Designing a nanobody against human KIAA0992

The target is human KIAA0992, also called palladin, represented by a sequence that may be a single domain. The site combines its N-terminal stretch with nearby strands and loops.

Target: GSSGSSGFRPHFLQAPGDLTVQEGKLCRMDCKVSGLPTPDLSWQLDGKPVRPDSAHKMLVRENGVHSLIIEPVTSRDAGIYTCIATNRAGQNSFSLELVVAAKESGPSSG

Starting nanobody: QVQLVESGGGLVQAGDSLRLSCAASGRTDSLSDMGWFRQAPGKERERVASIEWEDSVIDYADSVKGRFTISRDNAKRTLYLQMNTLKPEDTAVYYCAALDEEGFAYWGQGTQVTVSS

Backbone model:
């Protein structure tokens, strides 16, 4: 590292664990982070940045809470998500696995 | 909200020990981190030691590892810095700082530590 020791490095006060979500449904990953200066967050799926779009929304809420919302979830969304919080005092991250379960085929007869 | 008051600074000789205290008062329920910082004349303020409020993460500057110990007393809402084997280069104003859950930072007014050879 660089000489960025004049603040508090980011800490994840809350972070989600591994998730299983049915294809086509909503997935919500909430975390809470502290740090000084206020950290910037980014999300990766399997090491590649997750870009915001109509199905992938990143919300910044009050009290250091951040959300990644995926709707609708597809099989391409499955994998290891890493959230990286960065400020001039340092960096921190957590990871979780999202498993995407296939849509239930609803047999109406048996 | 939160007021931080440092005490325990003074003039000591190299090799001596000193213990700093930081009393936190006011709305301290929502503090997430506390730490000690120092600023020597002509230098930028630097982190000396920090502790997450739940004691799960403690971080020390390399220059003080093994000599300084951060601790706290939750009942008294007091943060401590035990400084052993003091060196002239530890001479600085020492500040207590805290973060709350909303990201607001609070700073004390500082206490002078002077280490003579």
């Amino acid at each position: 590292g660089s000489s960025g020791s004049s603040g508090f490095r980011p800490h994840f006060l809350q972070a989600p664990g591994d998730l299983t979500v049915q294809e086509g449904k909503l997935c919500r990953m909430d975390c809470k982070v502290s740090g000084l200066p206020t950290p910037d967050l980014s999300w990766q799926l399997d090491g590649k940045p997750v870009r915001p779009d109509s199905a992938h929304k990143m919300l910044v809420r009050e009290n250091g809470v951040h959300s990644l919302i995926i709707e609708p979830v597809t099989s391409r969304d499955a994998g290891i998500y890493t959230c990286i919080a960065t400020n001039r005092a340092g960096q921190n991250s957590f990871s979780l696995e999202l498993v995407v379960a296939a849509k239930e085929s609803g047999p109406s007869s048996g | 909200q939160v007021q931080l008051v440092e005490s325990g600074g003074g003039l000591v000789q190299a090799g001596d020990s000193l213990r700093l205290s930081c009393a936190a008062s006011g709305r301290t329920d929502s503090l997430s981190d506390m730490g000690w910082f120092r600023q020597a004349p002509g230098k930028e303020r630097e982190r000396v030691a920090s502790i997450e409020w739940e004691d799960s993460v403690i971080d020390y500057a390399d220059s003080v590892k093994g000599r300084f110990t951060i601790s706290r007393d939750n009942a008294k809402r007091t943060l401590y810095l035990q400084m052993n084997t003091l060196k002239p280069e530890d001479t600085a104003v020492y500040y207590c700082a805290a973060l709350d859950e909303e990201g607001f930072a609070y700073w004390g007014q500082g206490t002078q530590v002077t280490v003579s050879s």

Every effect described comes from computed structures and interfaces, and none has been confirmed experimentally. Numbering runs sequentially along each chain, with no antibody scheme. Each step mutates the binder's current lead, initially the starting design.

1. E52D, D59L and L99R come first. Glu52 grazes target His11 and Leu13, Asp59 grazes target Arg9, and Leu99 rests against target Phe8, Gly35 and Leu36. With these in place, predicted binding is weaker than for the current lead, which stays. The variant cannot be placed reliably. A charged arginine may suit Leu99's nonpolar surroundings poorly.

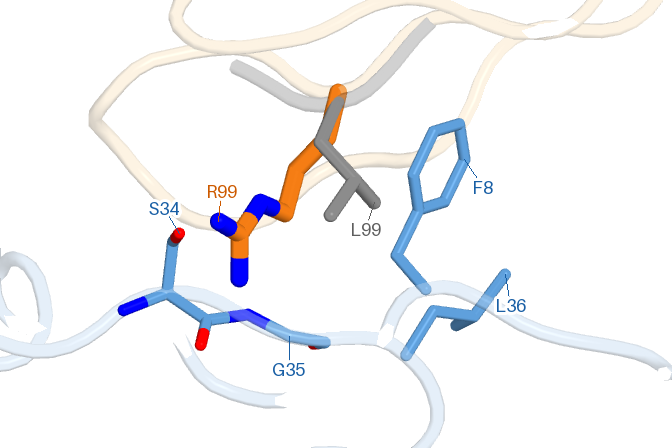
L99R, overlaid on the earlier pose near target Phe8 and Leu36, with the old side chain gray, the new one orange and target residues blue. These views use one predicted model apiece and draw its polar contacts as dashes; some don't hold up in repeat predictions, and the text doesn't count them.

2. D33T, S50R, V57L and A105T follow. Asp33 hydrogen-bonds to target His11 and Ser34 and, like Ser50, contacts target Phe8. Val57 meets target His11, and Ala105 target Leu36. Under these mutations, the interface is predicted to weaken, so they are dropped. The pose is uncertain, but threonine may not reproduce aspartate's hydrogen bonds, and arginine may crowd Phe8.

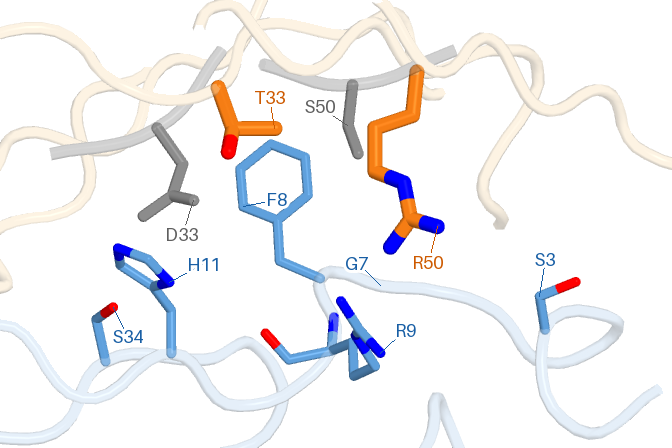
D33T and S50R near target Phe8, His11 and Ser34.

3. M34V, A97Y, A98F and L99F all border target Phe8, which Ala97 and Leu99 contact closely and Met34 and Ala98 lightly. They leave the nanobody a weaker predicted binder and are discarded. No dependable pose emerges, perhaps because the added rings overfill the space around Phe8.

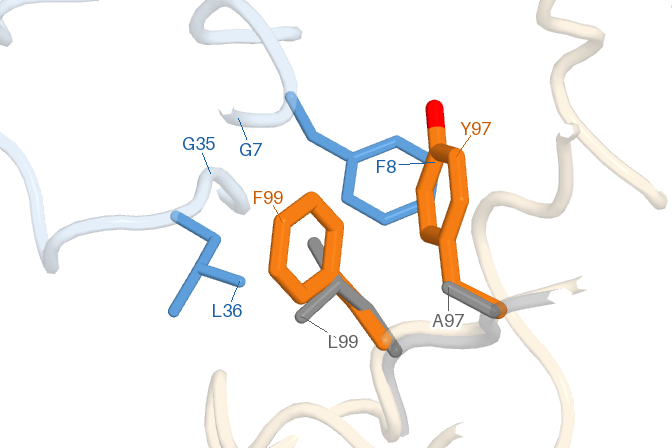
L99F and A97Y, overlaid on the earlier pose near target Phe8 and Leu36.

4. S32P and A98V replace a serine lying against target Leu13 and an alanine at the edge of target Phe8. Their predicted effect on binding is a reduction, and the lead stands. Placement is unreliable; proline could distort CDR1, or valine could disturb the base of CDR3.

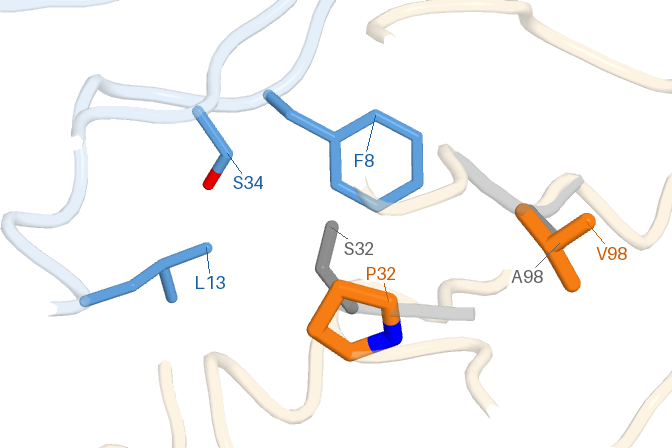
S32P and A98V, overlaid on the earlier pose near target Phe8 and Leu13.

5. E52I and E102D change glutamates with only glancing contacts, Glu52 to target His11 and Leu13, and Glu102 to target Asn63. Predicted binding goes up, making this the current lead. Ile52 settles against His11, while Asp102 remains peripheral. A nonpolar surface against the histidine ring plausibly helps, though neither mutation is tested alone.

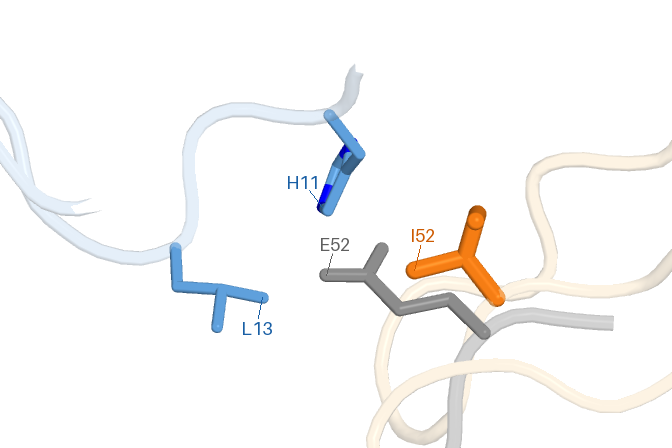
E52I beside target His11 and Leu13.

6. E101I and G103Q alter CDR3. In the current lead, Glu101 only brushes target Leu13, Lys32 and Asn63, and Gly103 has no consistent partner. With both in place, predicted binding is stronger, and both are kept. The Ile101 backbone hydrogen-bonds to Lys32, while Gln103 lies against target Ser34 and hydrogen-bonds to the target's Gly35 backbone. Together they may fasten CDR3 along this strand.

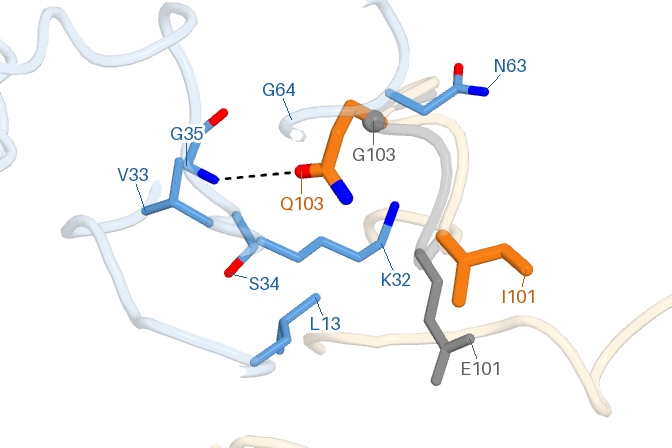
G103Q and E101I near target Lys32, Ser34 and Gly35.

7. V57I and D102E each add a carbon. Val57 skims target His11, and Asp102 now contacts and hydrogen-bonds to target Asn63. The modelled interface becomes neither stronger nor weaker, so the lead is retained. Ile57 meets His11 more fully, while Glu102 touches Asn63 without the hydrogen bond. Gain and loss may cancel.

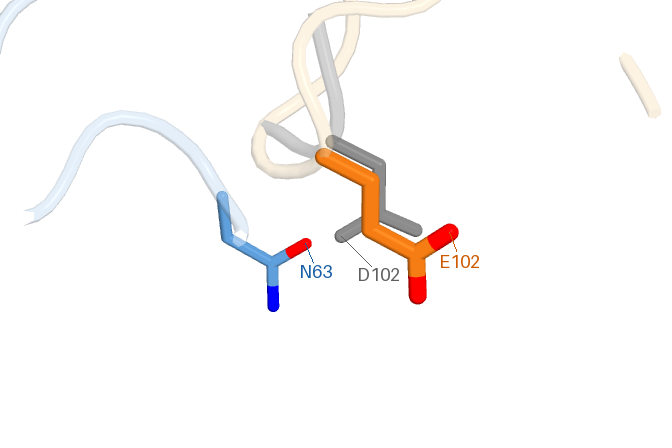
D102E beside target Asn63.

8. D33L, G35L and A105W introduce larger nonpolar groups. Asp33 contacts target Phe8 and hydrogen-bonds to target Ser34, Gly35 grazes Phe8, and Ala105 meets target Leu36. They leave a much weaker predicted binder and are set aside. The pose is unresolved, but leucine cannot make aspartate's side-chain hydrogen bond, and the extra bulk may not fit.

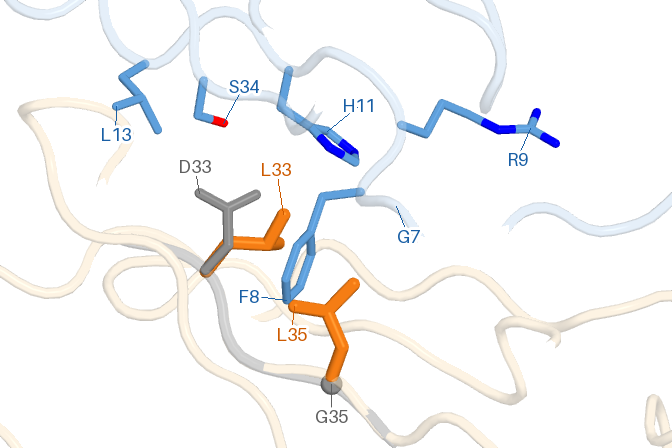
D33L and G35L, overlaid on the earlier pose near target Phe8 and Ser34.

9. A97L, A98F and L99W enlarge neighboring CDR3 residues. Ala97 and Leu99 sit against target Phe8, Leu99 also meets target Gly35 and Leu36, and Ala98 is marginal. The predicted effect is a large reduction, so none is kept. There is no trustworthy pose; as in step 3, crowding around Phe8 is plausible.

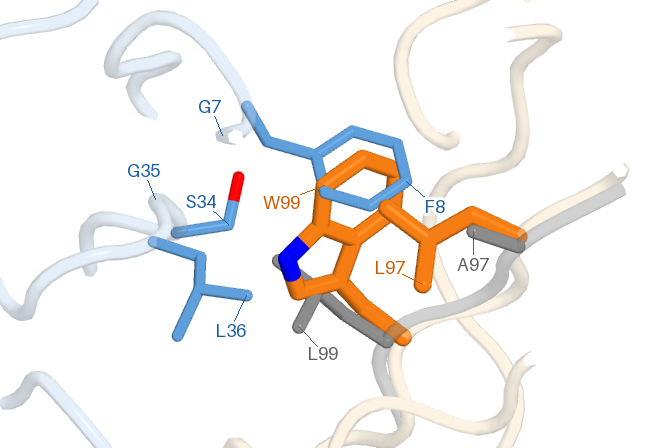
L99W and A97L, overlaid on the earlier pose near target Phe8 and Leu36.

10. D33M, V57D, A98D and I101L span all three CDRs. Asp33 and the Ile101 backbone hydrogen-bond to target Ser34 and Lys32, respectively, while Val57 skims target His11 and Ala98 target Phe8. Predicted binding falls sharply, and the lead holds. With the pose uncertain, possible causes include losing Asp33's hydrogen bond and burying a charge at position 98.

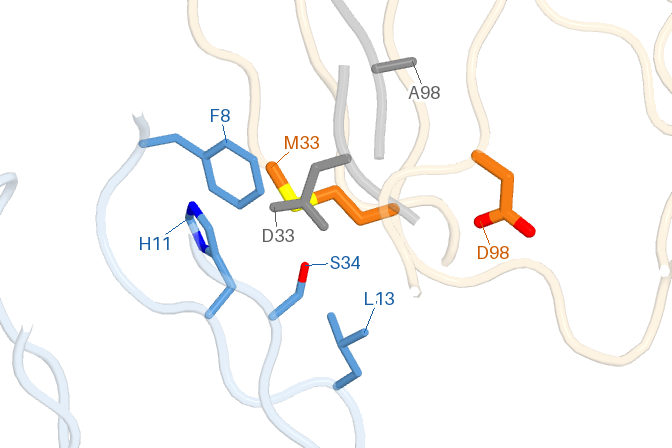
D33M and A98D near target Phe8, His11 and Ser34.

11. I52R and I101R replace the isoleucine against target His11 and the one whose backbone binds target Lys32. With these in place, predicted binding is far weaker, and the isoleucines stay. The complex cannot be modelled with confidence. Positive charges may be unwelcome near Lys32 and the target's nonpolar Leu13.

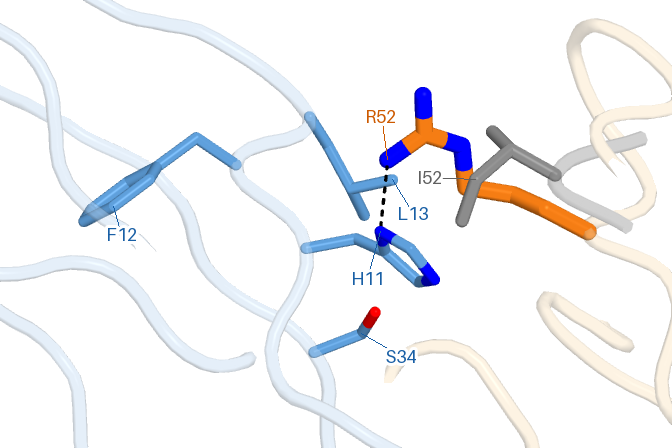
I52R near target His11 and Leu13.

12. S32A, S56G and A105P change small residues. Ser32 touches target Leu13, Ala105 touches target Leu36, and Ser56 has no steady partner. Under these mutations, the interface is predicted to strengthen, giving a new lead. Ala32 and Pro105 keep those contacts, and Gly56 remains uninvolved. Elsewhere, Asp33 gains packing and a hydrogen bond with target His11, and Ile101 reaches Leu13. The loops may be seating better, with proline perhaps stiffening CDR3.

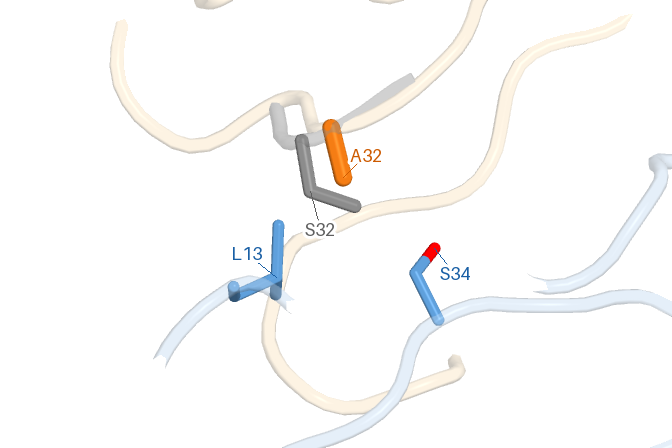
S32A near target Leu13 and Ser34.

13. D59E and A98S alter an aspartate now salt-bridged to target Arg9 and an alanine grazing target Phe8. They leave a far weaker predicted binder and are dropped. Yet Glu59 keeps the bridge and adds packing, Ser98 still grazes Phe8, and Leu99 gains contact with target Leu36. These contacts do not explain the loss.

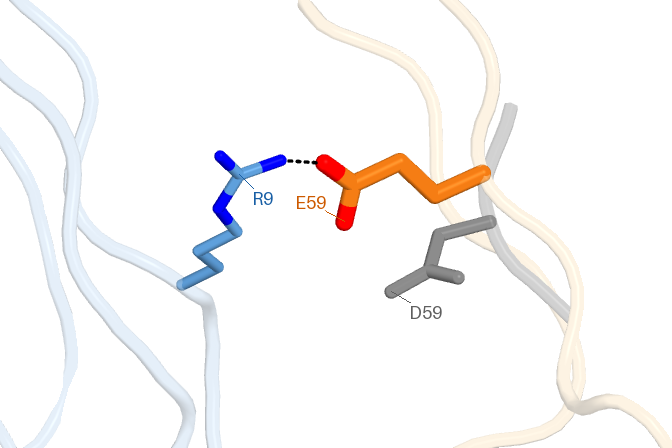
D59E beside target Arg9.

14. M34L, W53A, E54S and D55N lie at the margins. Met34 brushes target Phe8, Glu54 brushes target Leu13, and Trp53 and Asp55 make no lasting contact. The predicted effect is an improvement, and this becomes the current lead. Leu34 still brushes Phe8, the other new residues have no steady partners, and Asp59 now nestles against target Arg9. The benefit may be indirect, through loop shape or reduced negative charge.

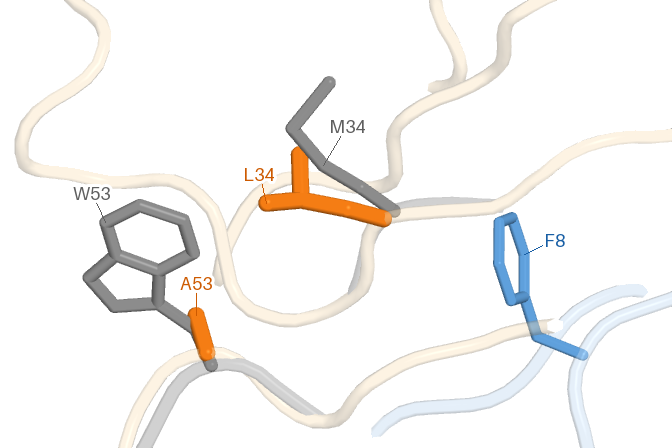
M34L and W53A near target Phe8.

15. L34I, I52P and D100Y come next. Ile52 rests on target His11, while Leu34 and Asp100 lightly touch target Phe8 and Ser34, respectively. Predicted binding drops steeply, so the lead is unchanged. Ile34 and Pro52 keep the old contacts, but Tyr100 finds no partner. Asp33 loses its packing with His11 and its bond to Ser34, and Ile101 its bond to target Lys32, suggesting that the loops shift.

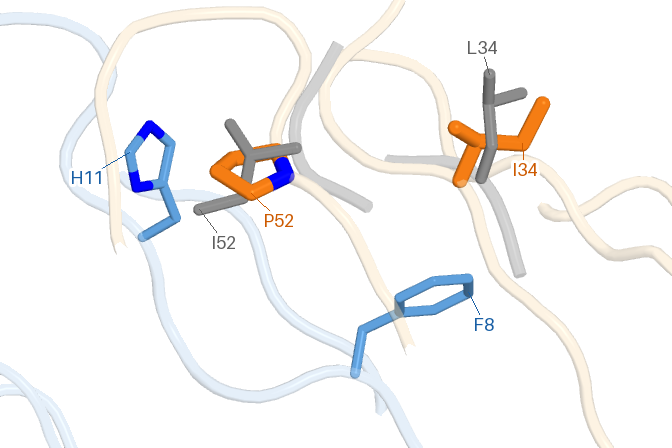
I52P and L34I near target Phe8 and His11.

16. L34F, A97L, L99F and D102W add bulk. Leu34, Ala97 and Leu99 border target Phe8, and Asp102 salt-bridges to target Lys32 and contacts target Asn63. With these in place, predicted binding is far weaker, and they are discarded. The binder adopts a different pose, with Phe99 against target Ser6, Gly7, Leu36 and Pro37, and Trp102 without a partner. Crowding at Phe8 and the lost salt bridge could both contribute.

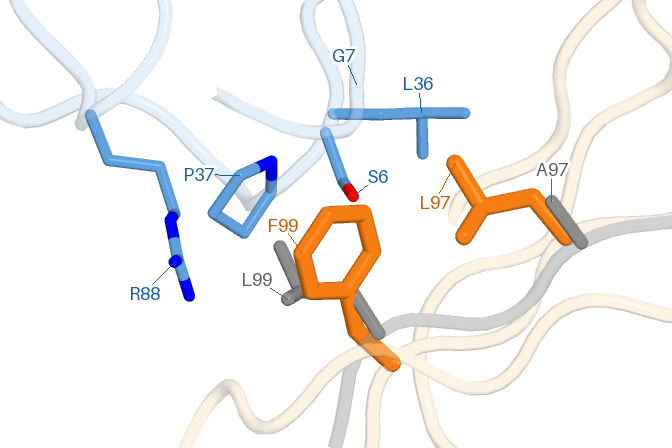
L99F and A97L near target Ser6, Gly7, Leu36 and Pro37, with the old binder overlaid on the new pose.

The best design is the lead from step 14, which also carries the mutations of steps 5, 6 and 12. Its interface is confidently modelled, and its predicted binding is far better than the starting design's.

Final nanobody: QVQLVESGGGLVQAGDSLRLSCAASGRTDSLADLGWFRQAPGKERERVASIIASNGVIDYADSVKGRFTISRDNAKRTLYLQMNTLKPEDTAVYYCAALDIDQFPYWGQGTQVTVSS

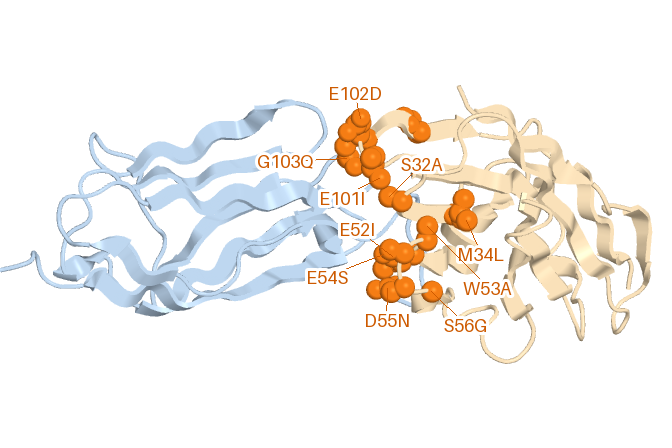
The whole final complex, with the target pale blue, the binder pale orange and side chains that differ from the start as orange spheres.

The predictions favor a snug enclosure for target Phe8, formed by binder Asp33, Phe37, Ser50, Ala97 and Leu99. They favor compact nonpolar residues nearby: Ile52 against target His11, Ala32 and Ile101 against target Leu13, and Pro105 against target Leu36.

Among polar contacts, they favor binder Asp33 bonding to target His11 and Ser34, Asp59 pairing with target Arg9, Asp102 pairing with target Lys32, and Gln103 reaching target Ser34 and Thr38. Binder Arg47 also holds target Ser5 and Gly7 through their backbones, although that stretch resembles a cloning linker and may be absent from the natural protein.

The predictions argue against replacing binder Asp33, enlarging positions 97 to 99, or putting arginines at the interface. Because mutations always come in groups here, these preferences are inferences from combinations.